# Nanobody replacements at the surface of a Bacteroidales peptidase

The target is an S24/S26 family peptidase from Bacteroidales. The site lies near its N terminus and comprises a helix, a short strand and the adjoining loops.

Target sequence: MAVREIPNNMFFTNVKHIIDSGNSVELRIKGTSMYPTLLNGKHKVVLIPYQKQYLQVGSIALFEYENKYILHRLKLVNGNQLVFQGDNLPSVREHVEEGNIVGIVEYIISPDGKITDCKKRRFFIKSKLWLPICQRYLWFIRKMKCFFIKAFAYKNQKGWNKE

Starting nanobody: EVKLVESGGGLVQPGGSLRLSCAASGFTFSRNLMGWYRQTPGKQRDLVADILNDGSTRYGDSVKGRFTISRDNTKNTVYLQMNSLKPEDTAVYYCAAFPMSGDFRIYWGQGTQVTVSS

Predicted complex (target, then binder):
């Protein structure tokens, strides 16, 4: 039997159907927008139906936005609007209405099998304290890489020309 | 190994009935979204019906009221009862399983041909 990749819309429509019926679903992470919290192709998440008591600043949720399905972190609540952002996307935010929430991440399953309970205070404390430190470190590393890449390219041009 | 084997397809006159069966093995049957899709030449596969482990069902608009999906967890089998068949129902019908856990993929059967013509 052949296993074929499916279009993202068909996959997520089925995910939404499962969650709307009160079931949970486990998904493997694709993409880098939640780095370093969620690693592409390695982490899995368990999504549950939307429950207001589980959605707070720092929660991770799957939502519909501009005809796409996006899994990002809730950064703030502005009246009736929820503002989401990927952990690896410092310049991009999504303004989402509650009705567009497909599901909330209850658990993160790390590649080594460790399970993070996203309802626990420890999860929110880590995201409040550790995540900004990690993001600043990653920003610095990216700046250093860009500097060395430019310096290497310039040095290569000078070296080739003198030869 | 996940296996889905369809049966029950064939040639039938308009207004007739067919019952499709899909025998499943190689996974926990009761923890999957099970369904039927159909495909005509030159078009993508369309949802016909699906059924969750709790018996909740979903139907495509063109088949509501004529088709009934059911599952038998003791036989690891999902059924599609097709009544009042129309020529527009002519297609290859595929069984599908969508795991509630694991990877982003749907498992497909090989398909069974349904032809509705006089």
């Amino acid at each position: 039997m052949a296993v074929r990749e499916i279009p993202n819309n068909m996959f997520f429509t089925n995910v939404k159907h499962i969650i709307d019926s009160g079931n949970s679903v486990e998904l493997r992470i694709k993409g880098t927008s939640m780095y370093p919290t969620l690693l592409n192709g390695k982490h899995k998440v368990v999504l549950i139906p939307y429950q207001k008591q589980y959605l707070q600043v720092g929660s991770i949720a799957l939502f519909e936005y501009e005809n796409k399905y996006i899994l990002h972190r809730l950064k703030l609540v502005n009246g009736n609007q929820l503002v989401f952002q990927g952990d690896n996307l410092p310049s991009v935010r999504e303004h989402v209405e509650e009705g567009n929430i497909v599901g909330i991440v209850e658990y993160i399953i790390s590649p080594d099998g460790k399970i993070t309970d996203c309802k626990k205070r420890r999860f929110f404390i880590k995201s409040k304290l550790w995540l900004p430190i990690c993001q600043r470190y990653l920003w610095f590393i990216r700046k250093m890489k860009c500097f060395f890449i430019k310096a290497f390219a310039y040095k290569n041009q000078k070296g080739w020309n003198k030869e | 190994e996940v296996k889905l084997v369809e049966s029950g397809g064939g040639l039938v006159q308009p207004g007739g009935s067919l019952r499709l069966s899909c025998a499943a093995s190689g996974f926990t049957f009761s923890r999957n979204l099970m369904g039927w899709y159909r495909q005509t030449p030159g078009k993508q596969r369309d949802l016909v019906a699906d059924i969750l482990n709790d018996g909740s069902t979903r139907y495509g608009d063109s088949v509501k009221g004529r088709f009934t999906i059911s599952r038998d967890n003791t036989k690891n089998t999902v059924y599609l009862q097709m009544n009042s068949l129309k020529p527009e129902d002519t297609a290859v019908y595929y069984c599908a399983a969508f795991p509630m856990s694991g990877d982003f993929r749907i498992y497909w059967g090989q398909g069974t041909q349904v032809t509705v013509s006089s």

Structures and outcomes alike come from computational prediction, and none is measured in an experiment. Numbering is sequential along each chain and follows no antibody scheme. Each mutant is built on and compared with the reference, the best design so far. All replacements are in the binder, and target residues are identified as such.

## 1. Tyr107→Phe

Tyr107 in CDR3 rests against target Val3. Removing its hydroxyl leaves predicted binding essentially unchanged, so the starting design remains the reference. Phe107 keeps the same contact, suggesting that the hydroxyl adds little.

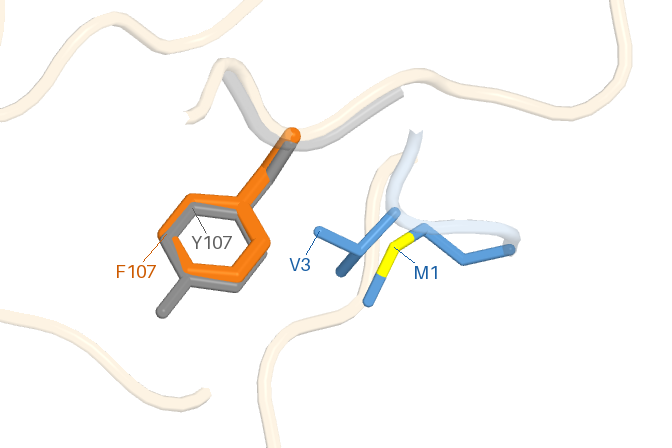
Tyr107→Phe near target Met1 and Val3, with the old side chain gray, the new one orange and target residues blue. Here and below, any dashes link polar atoms that lie close in one sampled model; the text goes by what most predictions agree on, which may be fewer bonds.

## 2. Phe104→Tyr

Phe104 in CDR3 contacts target Phe11, Leu27, Arg28 and Lys30. Tyrosine is computed to be neutral and is not kept. It trades target Lys30 for Glu26 and hydrogen-bonds to the target backbone at Glu26 and Leu27. These bonds may only repay the cost of taking the hydroxyl out of water.

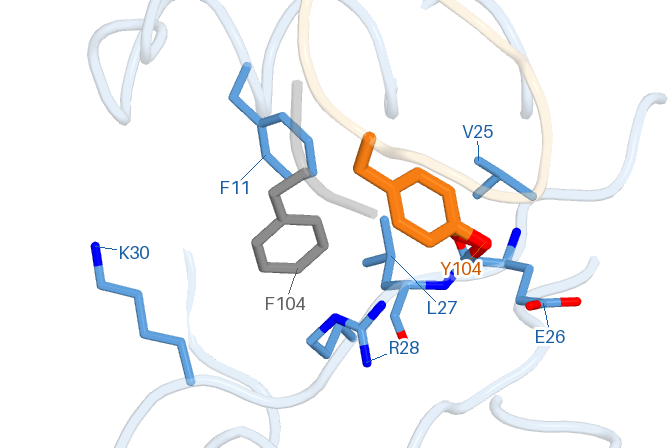
Phe104→Tyr with target Phe11, Glu26, Leu27, Arg28 and Lys30.

## 3. Phe104→Met and Arg105→Gly

The same phenylalanine is replaced together with Arg105, which only grazes target Phe11. Predicted binding is about the same, and the reference stands. Met104 contacts target Pro7, Phe11, Leu27 and Arg28, and its backbone hydrogen-bonds to target Arg4, while Gly105 makes little contact. An aromatic ring appears dispensable at 104.

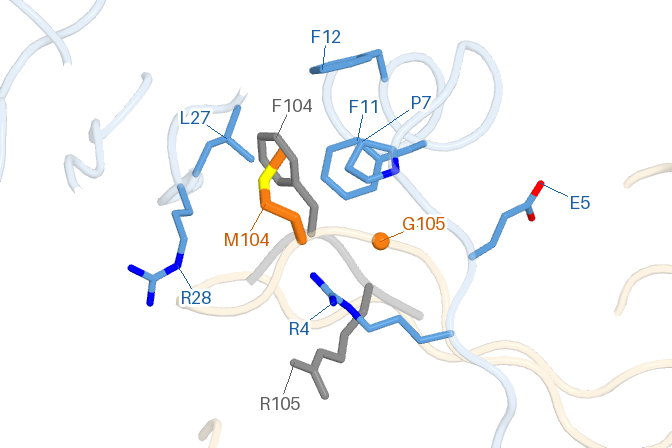
Phe104→Met and Arg105→Gly with target Arg4, Pro7, Phe11, Leu27 and Arg28.

## 4. Asp54→Asn and Phe104→Leu

Asp54 in CDR2 lightly brushes target Asn23, while Phe104 reaches both the helix and the strand. This mutant is a better predicted binder and becomes the reference. Asn54 stays peripheral, and Leu104 keeps only the hydrophobic partners, target Phe11 and Leu27. Binder Arg58 gains a hydrogen bond to the backbone of target Thr13, and binder Asp103 loses its salt bridge to target Arg28. Leucine may fit better, or removing the charge at 54 may help, but the two effects cannot be separated.

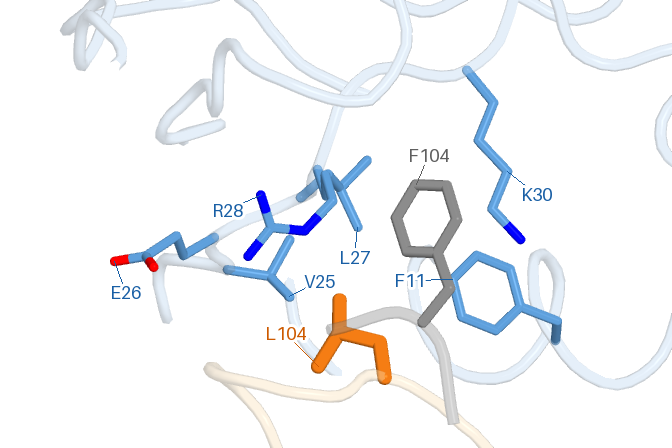
Phe104→Leu with target Phe11, Leu27, Arg28 and Lys30.

## 5. Leu33→Tyr and Ile106→Met

Leu33 in CDR1 lies against target Asn14 and Ile18, and Ile106 in CDR3 against target Met10. The pair is computed to be strongly unfavorable. No reliable arrangement of the complex emerges, so new contacts cannot be read. Tyrosine may crowd the helix, although either replacement could be responsible.

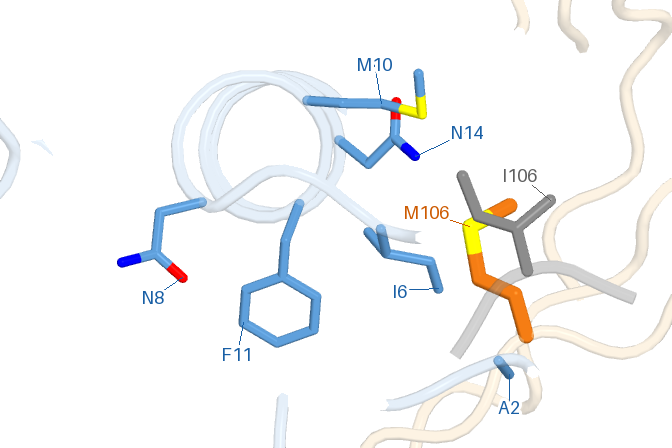
Ile106→Met with target Ile6, Met10 and Phe11.

## 6. Gly102→Val

Gly102 in CDR3 makes only marginal contact with target Glu26. The valine mutant is a poorer predicted binder. Its side chain scarcely reaches target Glu26 and Lys44, so it probably restricts the loop while offering little in return.

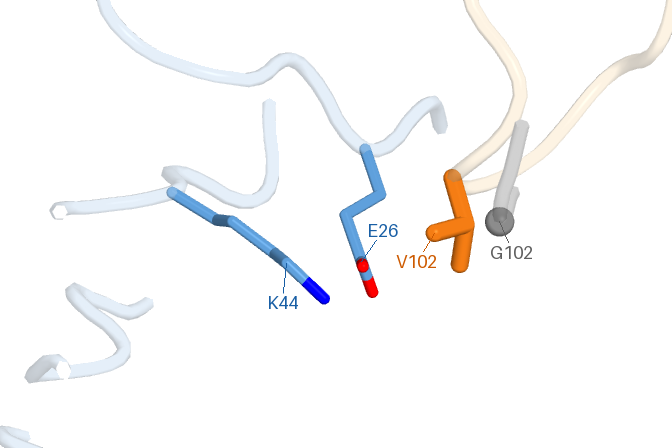
Gly102→Val with target Glu26 and Lys44.

## 7. Ile106→Glu

This replacement puts a carboxylate where Ile106 meets target Met10. It is computed to be unfavorable. Glu106 finds no stable partner on the target, consistent with a charged group preferring water to a nonpolar methionine.

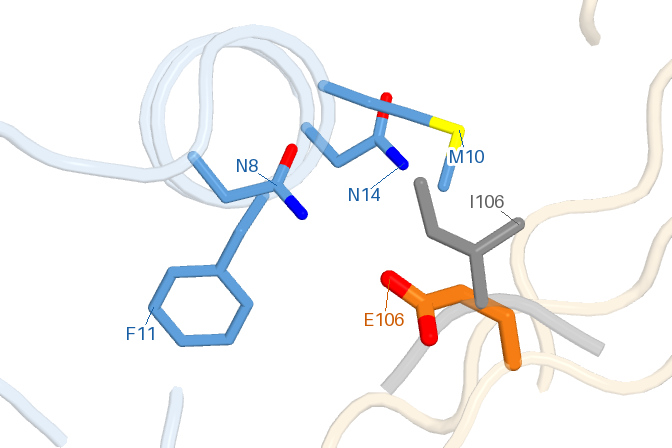
Ile106→Glu with target Asn8, Met10, Phe11 and Asn14.

## 8. Gly102→Ala

Alanine adds just a methyl group to the glycine beside target Glu26. The result is a poorer predicted binder. Ala102 contacts target Lys44, and the salt bridge from binder Asp103 to target Arg28 returns. These gains do not explain the outcome, which may reflect a backbone shape that glycine adopts more easily.

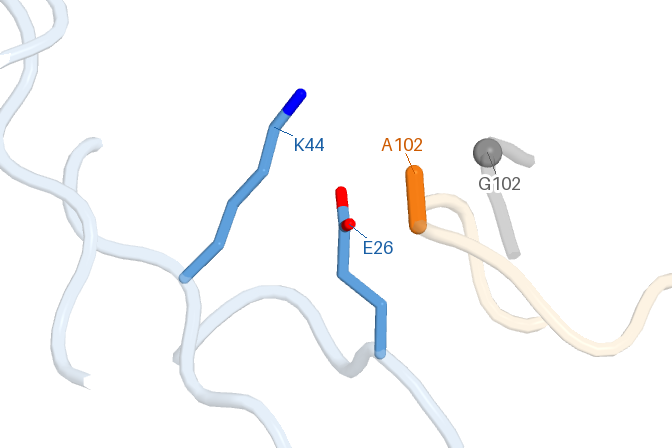
Gly102→Ala with target Glu26 and Lys44.

## 9. Leu33→Lys and Gly102→Pro

Leu33 covers target Asn14 and Ile18, and Gly102 borders target Glu26. Replacing both gives a far poorer predicted binder, which cannot be placed on the target with confidence. Lysine could bury a charge against target Ile18, and proline could distort CDR3, but neither is tested alone.

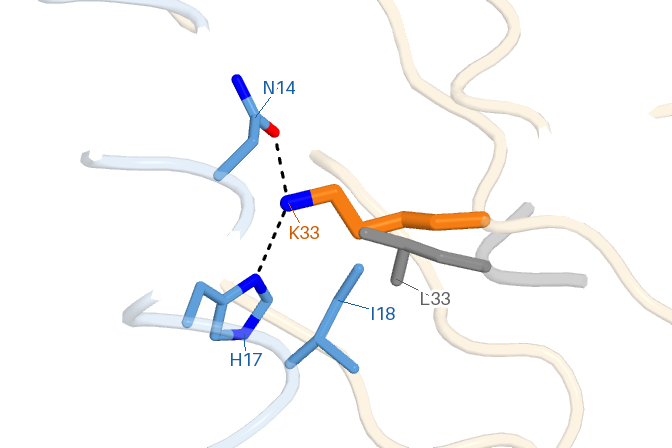
Leu33→Lys with target Asn14, His17 and Ile18.

## 10. Asp50→Ser

Asp50 in CDR2 hydrogen-bonds to target His17. Serine is computed to be unfavorable here. It preserves that bond, but binder Arg58 loses its hydrogen bonds to target Thr13 and Asn14 and now touches target Asp20. The carboxylate may help hold this arginine in position.

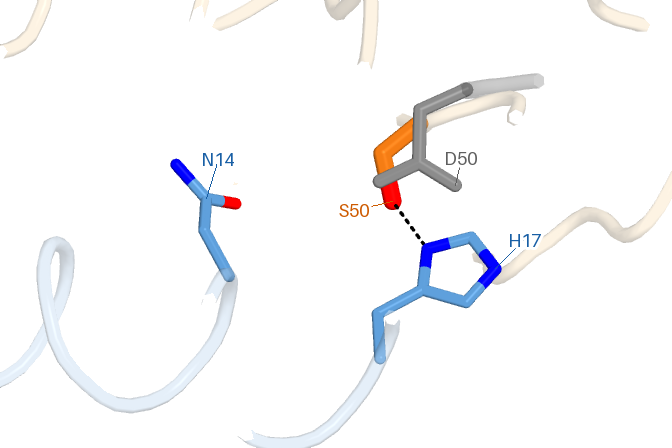
Asp50→Ser with target Asn14 and His17.

## 11. Gly102→Leu and Leu104→Gly

Two CDR3 residues swap places: Gly102, at the edge of target Glu26, and Leu104, which contacts target Phe11 and Leu27. The mutant is a poorer predicted binder. Leu102 takes over both hydrophobic partners and also meets target Val25 and Glu26, while Gly104 hardly engages. However, the backbone hydrogen bond between binder Met100 and target Glu26 disappears, suggesting that filling this patch from 102 pulls the loop out of alignment.

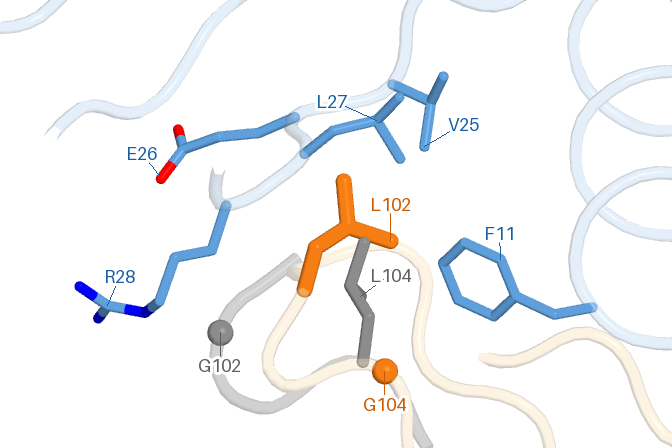
Gly102→Leu and Leu104→Gly with target Phe11, Val25, Glu26 and Leu27, the old binder overlaid on the new pose.

## 12. Phe98→Ile

Phe98 in CDR3 sits among target Phe11, Asn14, Val15 and Ile18, along one face of the helix. The replacement is computed to be unfavorable. Ile98 retains only a glancing contact with target Asn14 and is probably too short to span this surface.

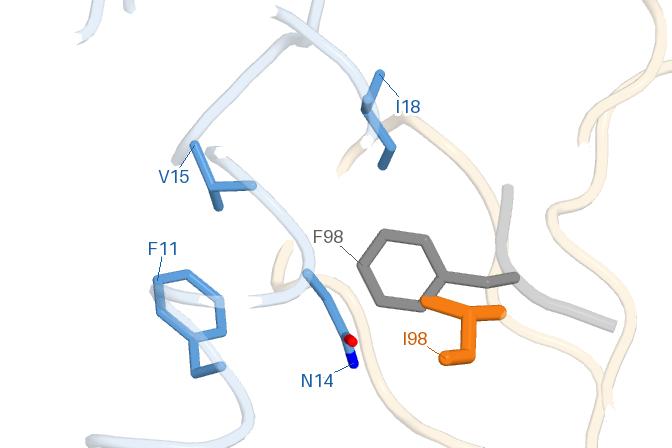
Phe98→Ile with target Phe11, Asn14, Val15 and Ile18.

## 13. Asp50→Gln

A longer, neutral amide replaces the aspartate that bonds to target His17. This yields a poorer predicted binder. Gln50 hydrogen-bonds to both target Asn14 and His17, but binder Arg58 loses its own bond to that asparagine. Serine causes the same loss, supporting the idea that Asp50 orients Arg58.

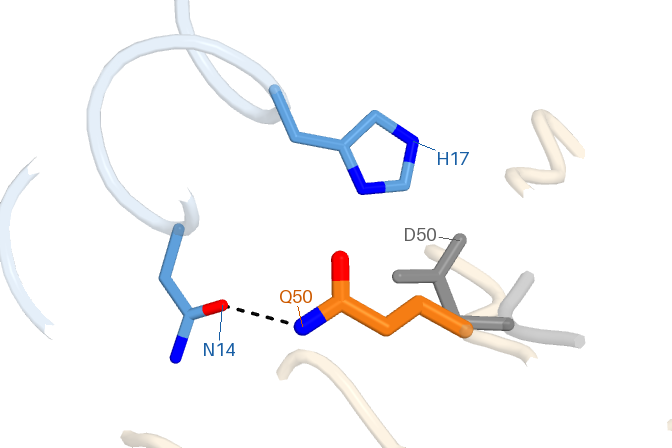
Asp50→Gln with target Asn14 and His17.

## 14. Phe98→Trp

Tryptophan enlarges the ring that lies between target Phe11 and Ile18. The change is computed to be highly unfavorable, and no dependable binding geometry is found. The space against the helix may be too tight for an indole.

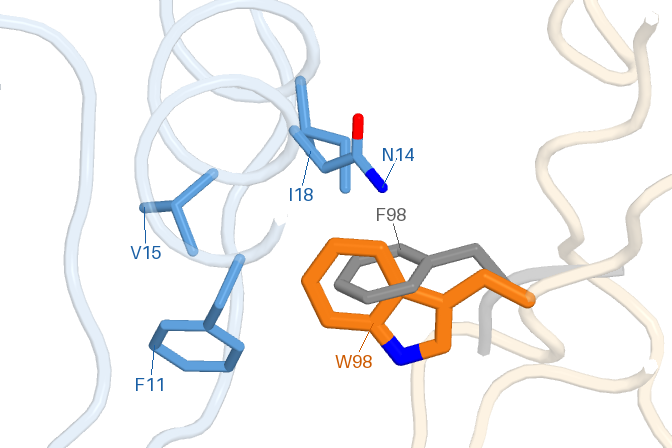
Phe98→Trp with target Phe11, Asn14, Val15 and Ile18.

## 15. Phe98→Leu

Leucine offers the same helical face a branched hydrophobic group in place of the ring. The mutant is a much poorer predicted binder, and its position on the target is uncertain. Together with the isoleucine result, this suggests that shape matters here as well as hydrophobicity.

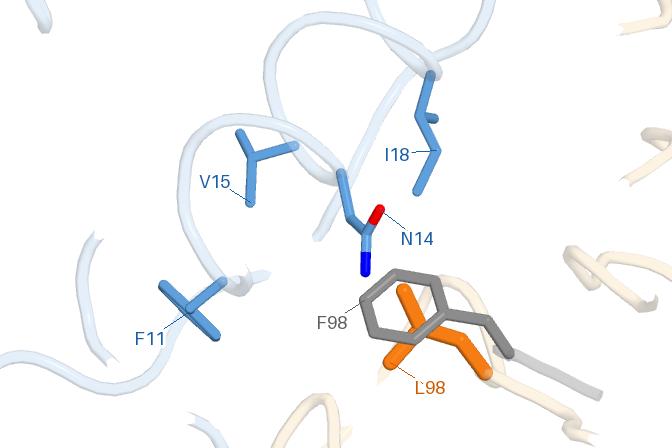
Phe98→Leu with target Phe11, Asn14, Val15 and Ile18.

## 16. Leu52→Thr

In the reference, Leu52 of CDR2 leans on target His17 and Ile18. Threonine is computed to be favorable and is carried forward. Thr52 contacts target His17 and Ser21, binder Asn53 gains a hydrogen bond to target Asn23, and the backbone of binder Ser56 gains one to target His17. The smaller, more polar residue likely lets CDR2 settle against the end of the helix.

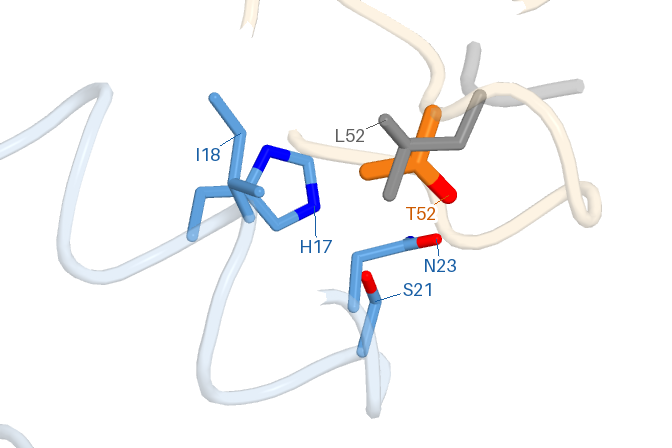
Leu52→Thr with target His17, Ile18, Ser21 and Asn23.

## 17. Met100→Phe

Met100 in CDR3 contacts target Ile18 and Asn23 and pairs its backbone with that of target Glu26. The phenylalanine mutant is a better predicted binder and becomes the reference. Phe100 keeps the same partners, so the contacts alone do not explain the gain. A rigid ring may cover this surface better than a flexible chain.

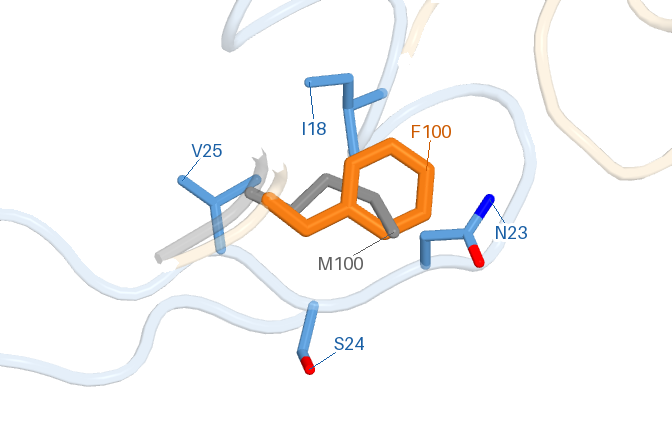
Met100→Phe with target Ile18, Asn23, Ser24 and Val25.

## 18. Phe98→Arg

Phe98 now touches target Ile6 as well as Phe11, Asn14, Val15 and Ile18. Arginine is computed to be strongly unfavorable and is not kept. The prediction gives no trustworthy complex, plausibly because this largely nonpolar surface cannot accommodate a buried charge.

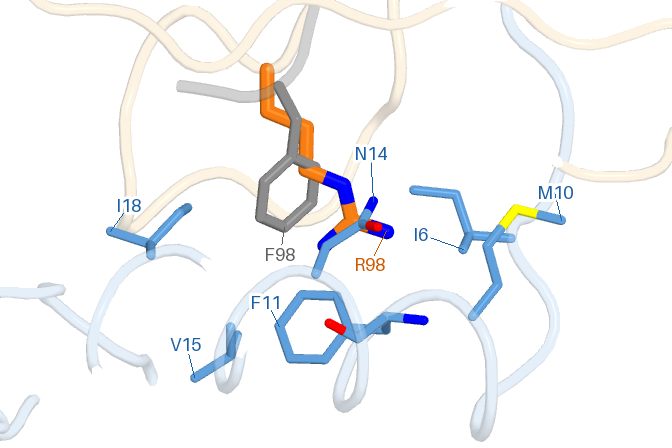
Phe98→Arg with target Ile6, Phe11, Asn14, Val15 and Ile18, the mutant overlaid on the earlier design's pose.

## The resulting design and what the predictions favor

The best design is mutant 17, which carries Leu52→Thr, Asp54→Asn, Met100→Phe and Phe104→Leu. It is a far better predicted binder than the starting nanobody, although its interface is modelled with only moderate confidence.

Final sequence: EVKLVESGGGLVQPGGSLRLSCAASGFTFSRNLMGWYRQTPGKQRDLVADITNNGSTRYGDSVKGRFTISRDNTKNTVYLQMNSLKPEDTAVYYCAAFPFSGDLRIYWGQGTQVTVSS

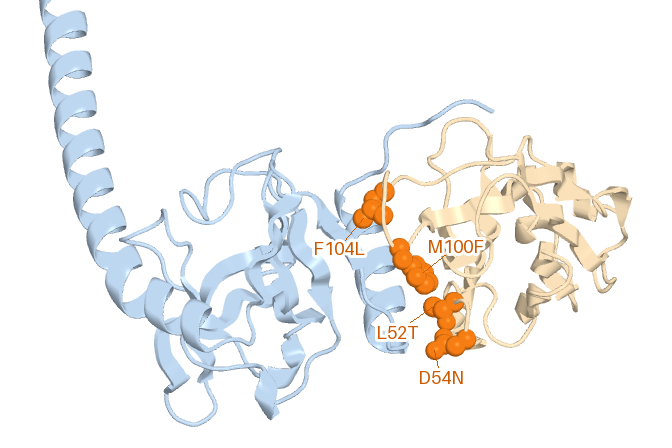
The final complex, with the target pale blue, the binder pale orange and side chains that differ from the start as orange spheres.

The predictions favor a hydrophobic center built around binder Phe98, where aliphatic, larger and charged alternatives all fare worse. Around it, binder Leu33 and Phe100 cover target Ile18, and binder Ile106 meets target Met10. Position 104 accepts several sizeable, mostly nonpolar side chains against target Phe11 and Leu27. At the polar edge, the favored binder residues are a small threonine at 52 and an aspartate at 50, with Arg58 bonded to target Thr13 and Asn14.

The predictions argue against a charge at 98 or 106, a neutral residue at 50 and any of the tested side chains at 102. Adding bulk or charge at 33 and losing the backbone bond from 100 to target Glu26 also look risky, though that evidence comes only from double mutants.